Scientist: The target is AF_2093, an uncharacterized protein from Archaeoglobus fulgidus: MDVEIVEELSKMLAGRKAVTEEEIRRKAIRCALKIMGARLVGIDAELIEDVTCSLIDCPITLKSLHFSEKVKIGDVLFYHPHVIKPEKEDFEQAYFEYKQSKKFLDAFDIMREVTDRFFEGYEAEGRYMRKYTKDGRNYYAFFSTIDDTFEDVDIHLRMVDEVDGDYVVIVPTENELNPFLKFFKQYSEDAKRAGLKIWVVNPDEKTIDPFIGYPKDFRLLKGFKN

The starting binder is an antibody Fv: VH: EVQLVESGGGLVKPGGSLRLSCAASGFTFRHYWMSWVRQAPGKGLEWVGRIKTKEDGGTTDYAAPVKGRFTISRDDSKNTLYLQMNSLKTEDTAVYYCTRSYDQSKGWPLDYWGQGTLVTVSS VL: DIVMTQSPDSLAVSLGERATINCKSSQSVLASSDERNYLAWYQQKPGQPPKLLMYWASFLEKGVPDRFSGSGSGAEFTLTISSLQAEDVAIYYCQQYYSTYTFGGGTKVEIK

This is the structural model for those sequences.
Amino acid sequence: MDVEIVEELSKMLAGRKAVTEEEIRRKAIRCALKIMGARLVGIDAELIEDVTCSLIDCPITLKSLHFSEKVKIGDVLFYHPHVIKPEKEDFEQAYFEYKQSKKFLDAFDIMREVTDRFFEGYEAEGRYMRKYTKDGRNYYAFFSTIDDTFEDVDIHLRMVDEVDGDYVVIVPTENELNPFLKFFKQYSEDAKRAGLKIWVVNPDEKTIDPFIGYPKDFRLLKGFKN
Amino acid sequence: EVQLVESGGGLVKPGGSLRLSCAASGFTFRHYWMSWVRQAPGKGLEWVGRIKTKEDGGTTDYAAPVKGRFTISRDDSKNTLYLQMNSLKTEDTAVYYCTRSYDQSKGWPLDYWGQGTLVTVSS
Amino acid sequence: DIVMTQSPDSLAVSLGERATINCKSSQSVLASSDERNYLAWYQQKPGQPPKLLMYWASFLEKGVPDRFSGSGSGAEFTLTISSLQAEDVAIYYCQQYYSTYTFGGGTKVEIK
């Protein structure tokens, strides 16, 4: 379990000379989805912490890239392998990923709060994939970004068929519309045909809106605010 | 492979206007803060102004001698930085360099510079 | 504004000898967040744009020869060329990037 996720995460980070814990955590969640699918509902935050730790200065690792060295630049802590001296450009790449990862991680609790409110009256279970159940109907919500959803589209298309219920990806707003337009242009027809739903949370206004797909239960449409 | 190429310099009379452009290639322009730095003939380097990325608010800052007269803008779709210079004075005569940084407030320096374009303000 | 003062204004050094350039800021450029000095050094050869040599006071930019070194902290900094080469003839500028940007007046380095 941990080994498979760590191996997948190491592949995702292959060739990187500098990273942040935030990037590792964001990508660990994506790797956990890929390896575990719907079983991710049954896994708490401890698994993601353990996987993250195994790639940075952690005493117990089964197989990993080792980002054991620390470098602080501004208020951001970077990690790199012991035998590798990163160049400024490697830290720039890592800083870009950090900003995307921090935006997601900072928005995560708010996205969950808004989604819980949308599914008021449902029983909720899970953290990174959150299962909402009422009257035998299940909704599986996975929290991500639109850019990560674009890269992971095949995984999400698989999840639509794998879960017992409806599957929705919850993403935060972005400063630019381009990532959403890019997804819409390339994948909106495939997503609609497969039944993949993508909903957008504005973390500042605490609103949720459909980008692709509506719930089958029309009573839930009230939750999208007029 | 990073390239910054300034253009639009020339001779202009005091009180006139001129617009400089800086074409960027070999890097993801929209991720970088951009600055103009000038150098009067035989003199040192003087920072003129800076524009942040859209992600960081898109705001501008200017050195006191040019504030209110110069306007920096960027077009991320064309990978181009602009400097609009109005009410030009003879002391604005300089080579104008385009230069980039990541977030300067997090410790990132001005790391690549263009060749510059000469602006001469003379009657 | 942070005023940057360089000394000397010009320096003549024999080939293979050590060149030392000093830079003083009117206030500390040491960032408390990472304990780094936001101080850079640039080299400018005649007819060319400035080229980044060093940042964080002592960190070499990629491709810069290791005969260049930087030291100092807070408000006083030094650029050293351990063995001057003919291609090192240039004007050298220090620059703070702690609060916007301010350049020193420059130090011209020549072969004696």

With each chain numbered sequentially, how does it sit on the target?

Colleague: All structures and outcomes here come from computation rather than measurement. The heavy chain meets a target helix, with heavy W108 lying against K88, F91, E92 and Y95, and heavy Y102 against E92 and Y95. Light CDR1 meets target K72, I73 and G74, where a strand runs into a loop. Acidic binder residues pair with target K88 and K99.

Scientist: Is the interaction likely to be reinforced by light A31I?

Colleague: No, it is predicted to stay about the same. Neither alanine nor isoleucine makes steady contact with the target from this CDR1 position, so the extra hydrophobic bulk apparently goes unused. The starting sequence remains the working design.

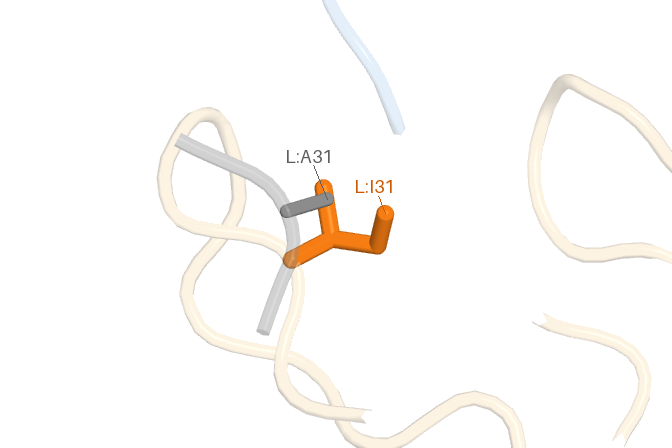
Light A31I is shown with the old side chain gray and the new one orange; target residues, blue in close-ups, are too distant to appear here. In every panel, a dashed line is a polar contact in that particular model; the text counts only contacts that most of the models share.

Scientist: Does light K62N weaken or strengthen the binder's grip?

Colleague: It probably weakens the predicted grip, so lysine stays. This CDR2 lysine rests against target E87, which the shorter asparagine hardly reaches. A long, positive side chain plausibly suits that acidic neighbor better.

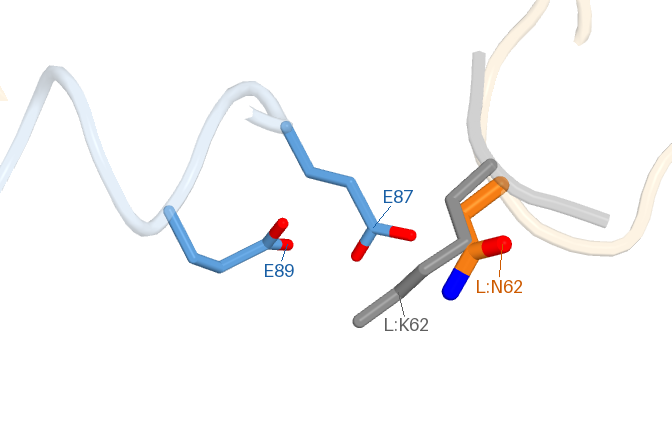
Light K62N is shown with target E87 and E89.

Scientist: How would light A31Y change engagement with the target?

Colleague: It strengthens predicted engagement and joins the working design. Where alanine has no steady contact, tyrosine lies against target G74 and D75 and hydrogen-bonds to D75, although heavy K106 loses contacts with that loop. Since isoleucine brings no benefit, the gain likely comes from tyrosine's reach and polar tip.

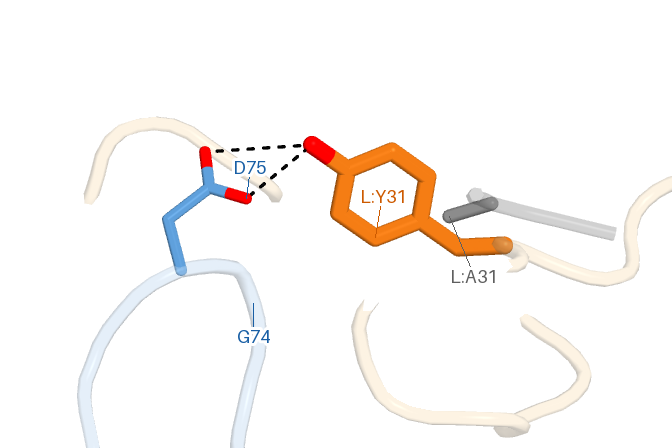
Light A31Y is shown with target G74 and D75.

Scientist: Are heavy H31L and heavy D103Q together likely to reinforce the interaction?

Colleague: No, they are predicted to undermine it severely, and neither is kept. In the working design, heavy H31 touches target F96, and heavy D103 forms a salt bridge with target K99. The mutations remove a ring and a negative charge, but the variant cannot be placed reliably on the target, so its contacts cannot tell us which loss matters.

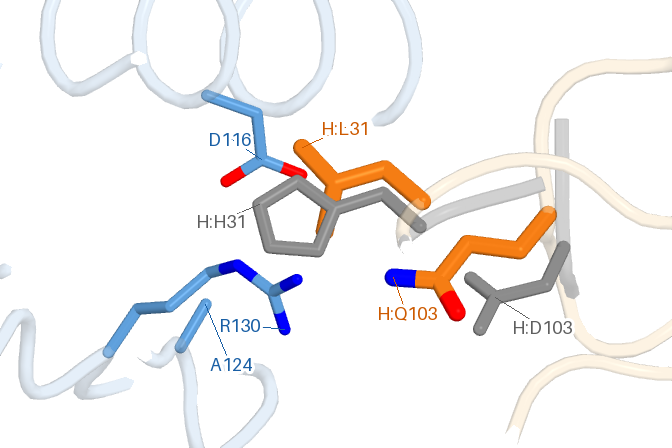
Heavy D103Q and H31L are shown with target D116, A124 and R130, with the old binder superimposed on the new pose.

Scientist: Does heavy H31A with heavy K106Y weaken or strengthen the grip?

Colleague: It greatly weakens the predicted grip, so the working design stands. Alanine removes the ring that meets target F96, while tyrosine replaces a CDR3 lysine that only grazes target G74. Again, no dependable binding arrangement emerges. Both of these paired variants alter heavy H31, which suggests its ring matters, but neither isolates it.

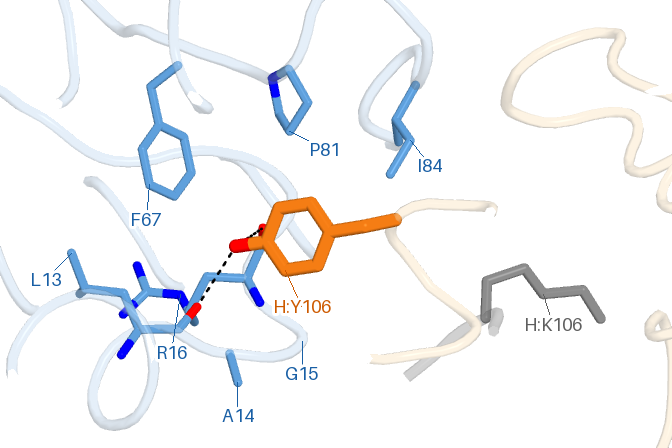
Heavy K106Y is shown with target residues including L13, R16, F67 and I84, with the old binder superimposed on the new pose.

Scientist: How would light S33W change engagement?

Colleague: It leaves modelled engagement about the same, and serine stays. The serine hydrogen-bonds to target K72, D75 and the G74 backbone. Tryptophan instead spreads across those residues and target V76 and L77. Broader packing seems merely to offset the lost hydrogen bonds.

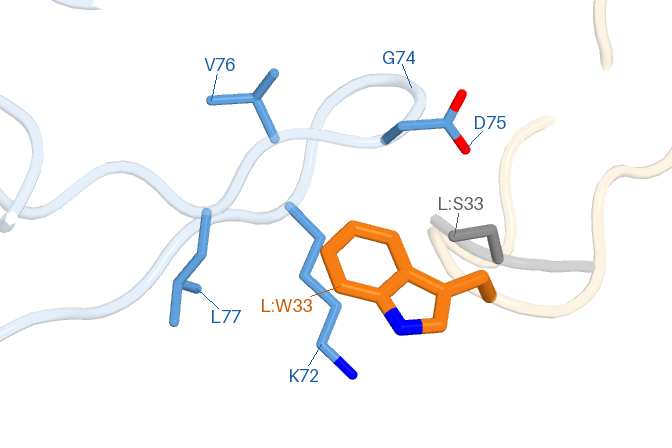
Light S33W is shown with target K72, G74, D75, V76 and L77.

Scientist: Is the interaction likely to be reinforced by heavy H31Y with light F59E?

Colleague: Yes, it is predicted to be reinforced, and both mutations enter the working design. Heavy Y31 keeps a ring against target F96, as histidine does. In light CDR2, glutamate replaces a phenylalanine with no steady target contact and forms a salt bridge with target K85. Aromatic packing and charge pairing could both help, but their contributions cannot be separated.

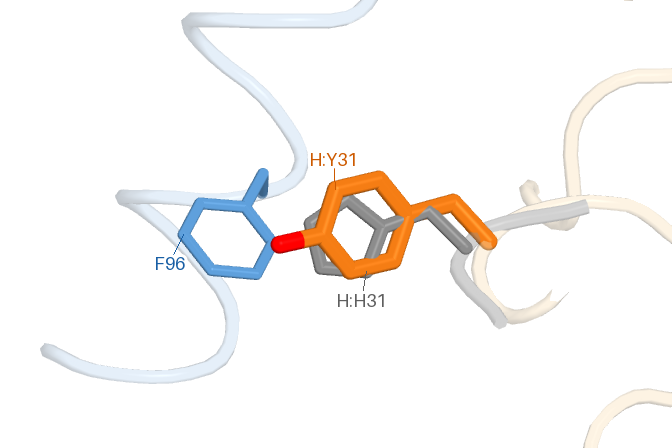
Heavy H31Y is shown with target F96.

Scientist: Does heavy Q104L weaken or strengthen the grip?

Colleague: Neither, the computed grip is essentially unchanged. This CDR3 glutamine hydrogen-bonds to the backbone of target I73 and touches Y95. Leucine gives up that bond and nestles against target I73, F91 and Y95. It looks like an even exchange of polar for hydrophobic contact, and the working design keeps glutamine.

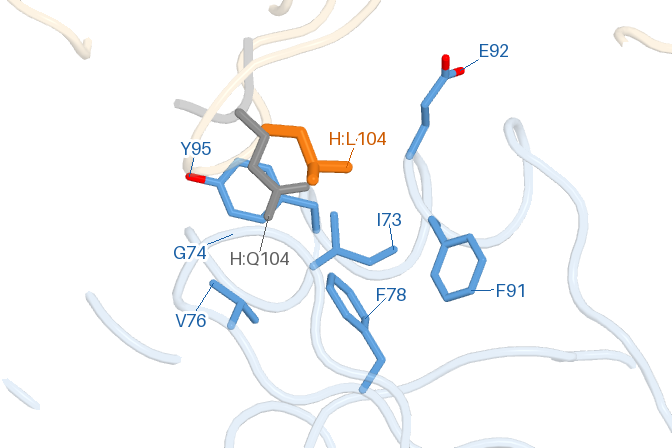
Heavy Q104L is shown with target residues including I73, F78, F91 and Y95.

Scientist: How would heavy Q104K change engagement?

Colleague: It weakens predicted engagement and is not kept. Lysine retains the hydrogen bond to target I73 and lies against I73 and Y95, so its own contacts don't explain the decline. Placing a charge among those largely hydrophobic side chains may be costly. Heavy E55 also trades its salt bridge with target K99 for one with K103.

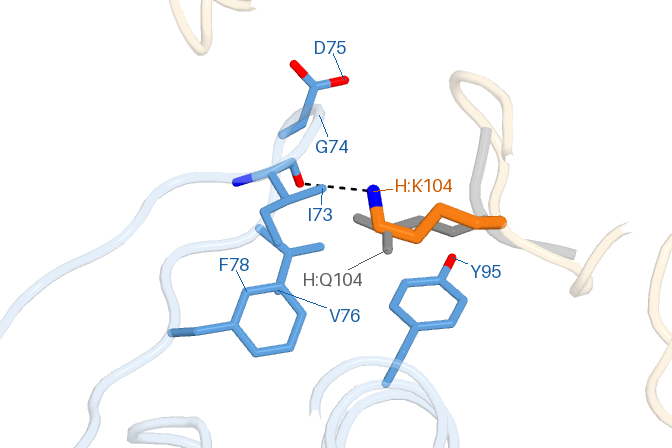
Heavy Q104K is shown with target residues including I73, D75, F78 and Y95.

Scientist: Are light Y38H and light E59F together likely to reinforce the interaction?

Colleague: No, the prediction is far worse, and both are set aside. In the working design, light Y38 hydrogen-bonds to the backbone of target G74, and light E59 pairs with target K85. Histidine may be too short for that bond, and phenylalanine cannot form a salt bridge. The variant's placement is too uncertain to confirm either explanation, and neither mutation is tested alone.

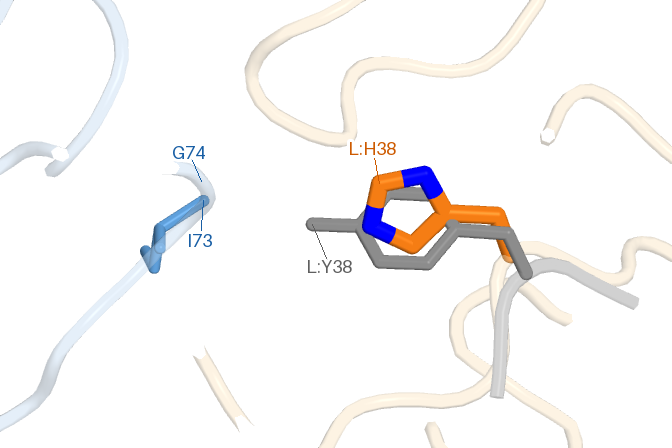
Light Y38H is shown with target I73 and G74.

Scientist: Does heavy Q104F weaken or strengthen the grip?

Colleague: It strengthens the predicted grip and becomes part of the working design. Phenylalanine gives up glutamine's hydrogen bond to the target backbone but fits against target I73, G74, F78 and Y95. Since leucine makes little difference and lysine does worse, the patch seems to favor a broad, uncharged ring that reaches both target F78 and Y95.

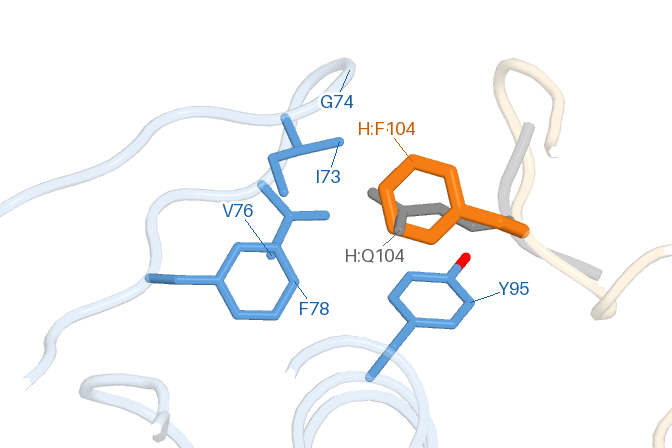
Heavy Q104F is shown with target I73, G74, V76, F78 and Y95.

Scientist: How would heavy W108R change engagement?

Colleague: It sharply weakens modelled engagement, so tryptophan stays. This CDR3 residue spans target I73 on the strand and K88, F91 and E92 on the helix, also hydrogen-bonding to E92. Arginine offers only a hydrogen bond to target Y95. Its flexible, charged chain apparently cannot replace a wide ring system joining those surfaces.

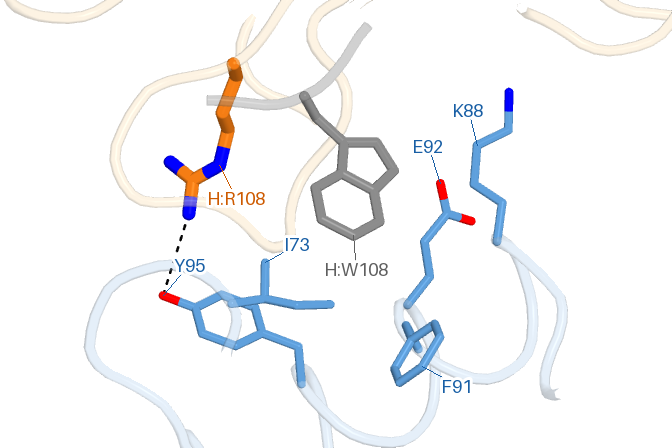
Heavy W108R is shown with target I73, K88, F91, E92 and Y95.

Scientist: Is heavy Y102N likely to reinforce the interaction?

Colleague: No, it is expected to undermine it, and tyrosine is retained. From CDR3, the tyrosine lies against target E92 and Y95 and hydrogen-bonds to the E92 backbone. Asparagine only brushes Y95. Although polar, it seems too small to cover this part of the helix.

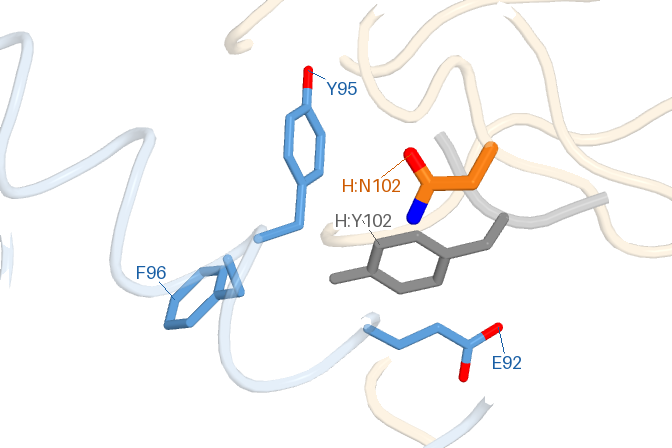
Heavy Y102N is shown with target E92, Y95 and F96.

Scientist: Does heavy E55T weaken or strengthen the grip?

Colleague: Neither, the predicted grip is much the same, and glutamate stays. Threonine loses this CDR2 position's salt bridge with target K99 and scarcely reaches that lysine. Heavy D103 also pairs with target K99, which may make the bridge dispensable.

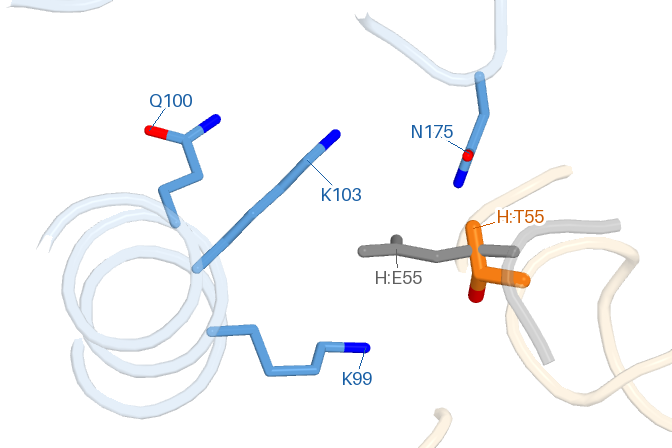
Heavy E55T is shown with target K99, Q100, K103 and N175.

Scientist: Which design comes out best overall?

Colleague: The one carrying heavy H31Y and Q104F with light A31Y and F59E. It has a confidently modelled interface and is predicted to be far better than the start.

Its sequence is: VH: EVQLVESGGGLVKPGGSLRLSCAASGFTFRYYWMSWVRQAPGKGLEWVGRIKTKEDGGTTDYAAPVKGRFTISRDDSKNTLYLQMNSLKTEDTAVYYCTRSYDFSKGWPLDYWGQGTLVTVSS VL: DIVMTQSPDSLAVSLGERATINCKSSQSVLYSSDERNYLAWYQQKPGQPPKLLMYWASELEKGVPDRFSGSGSGAEFTLTISSLQAEDVAIYYCQQYYSTYTFGGGTKVEIK

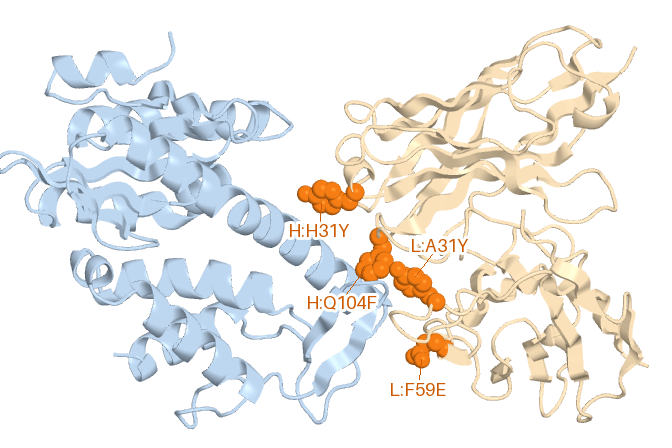
The whole final complex is shown with the target pale blue, the binder pale orange and the side chains that differ from the start as orange spheres.

Scientist: What does this target want from a binder?

Colleague: The predictions favor aromatic residues in heavy CDR3: W108 between target I73 and the helix, F104 against target F78 and Y95, and Y102 along target E92 and Y95. They also favor hydrogen-bonding partners for target G74 and D75, particularly tyrosine at light 31. A ring at heavy 31, tyrosine at light 38, and acids at light 59 and heavy 103 facing target lysines appear suitable, though that evidence comes from paired mutations. Lysine at light 62 probably helps beside target E87.

Light 33 and heavy 55 tolerate the substitutions tried. The predictions argue against putting a positive charge at heavy 104 or 108, or exchanging the ring at heavy 102 for a small polar side chain.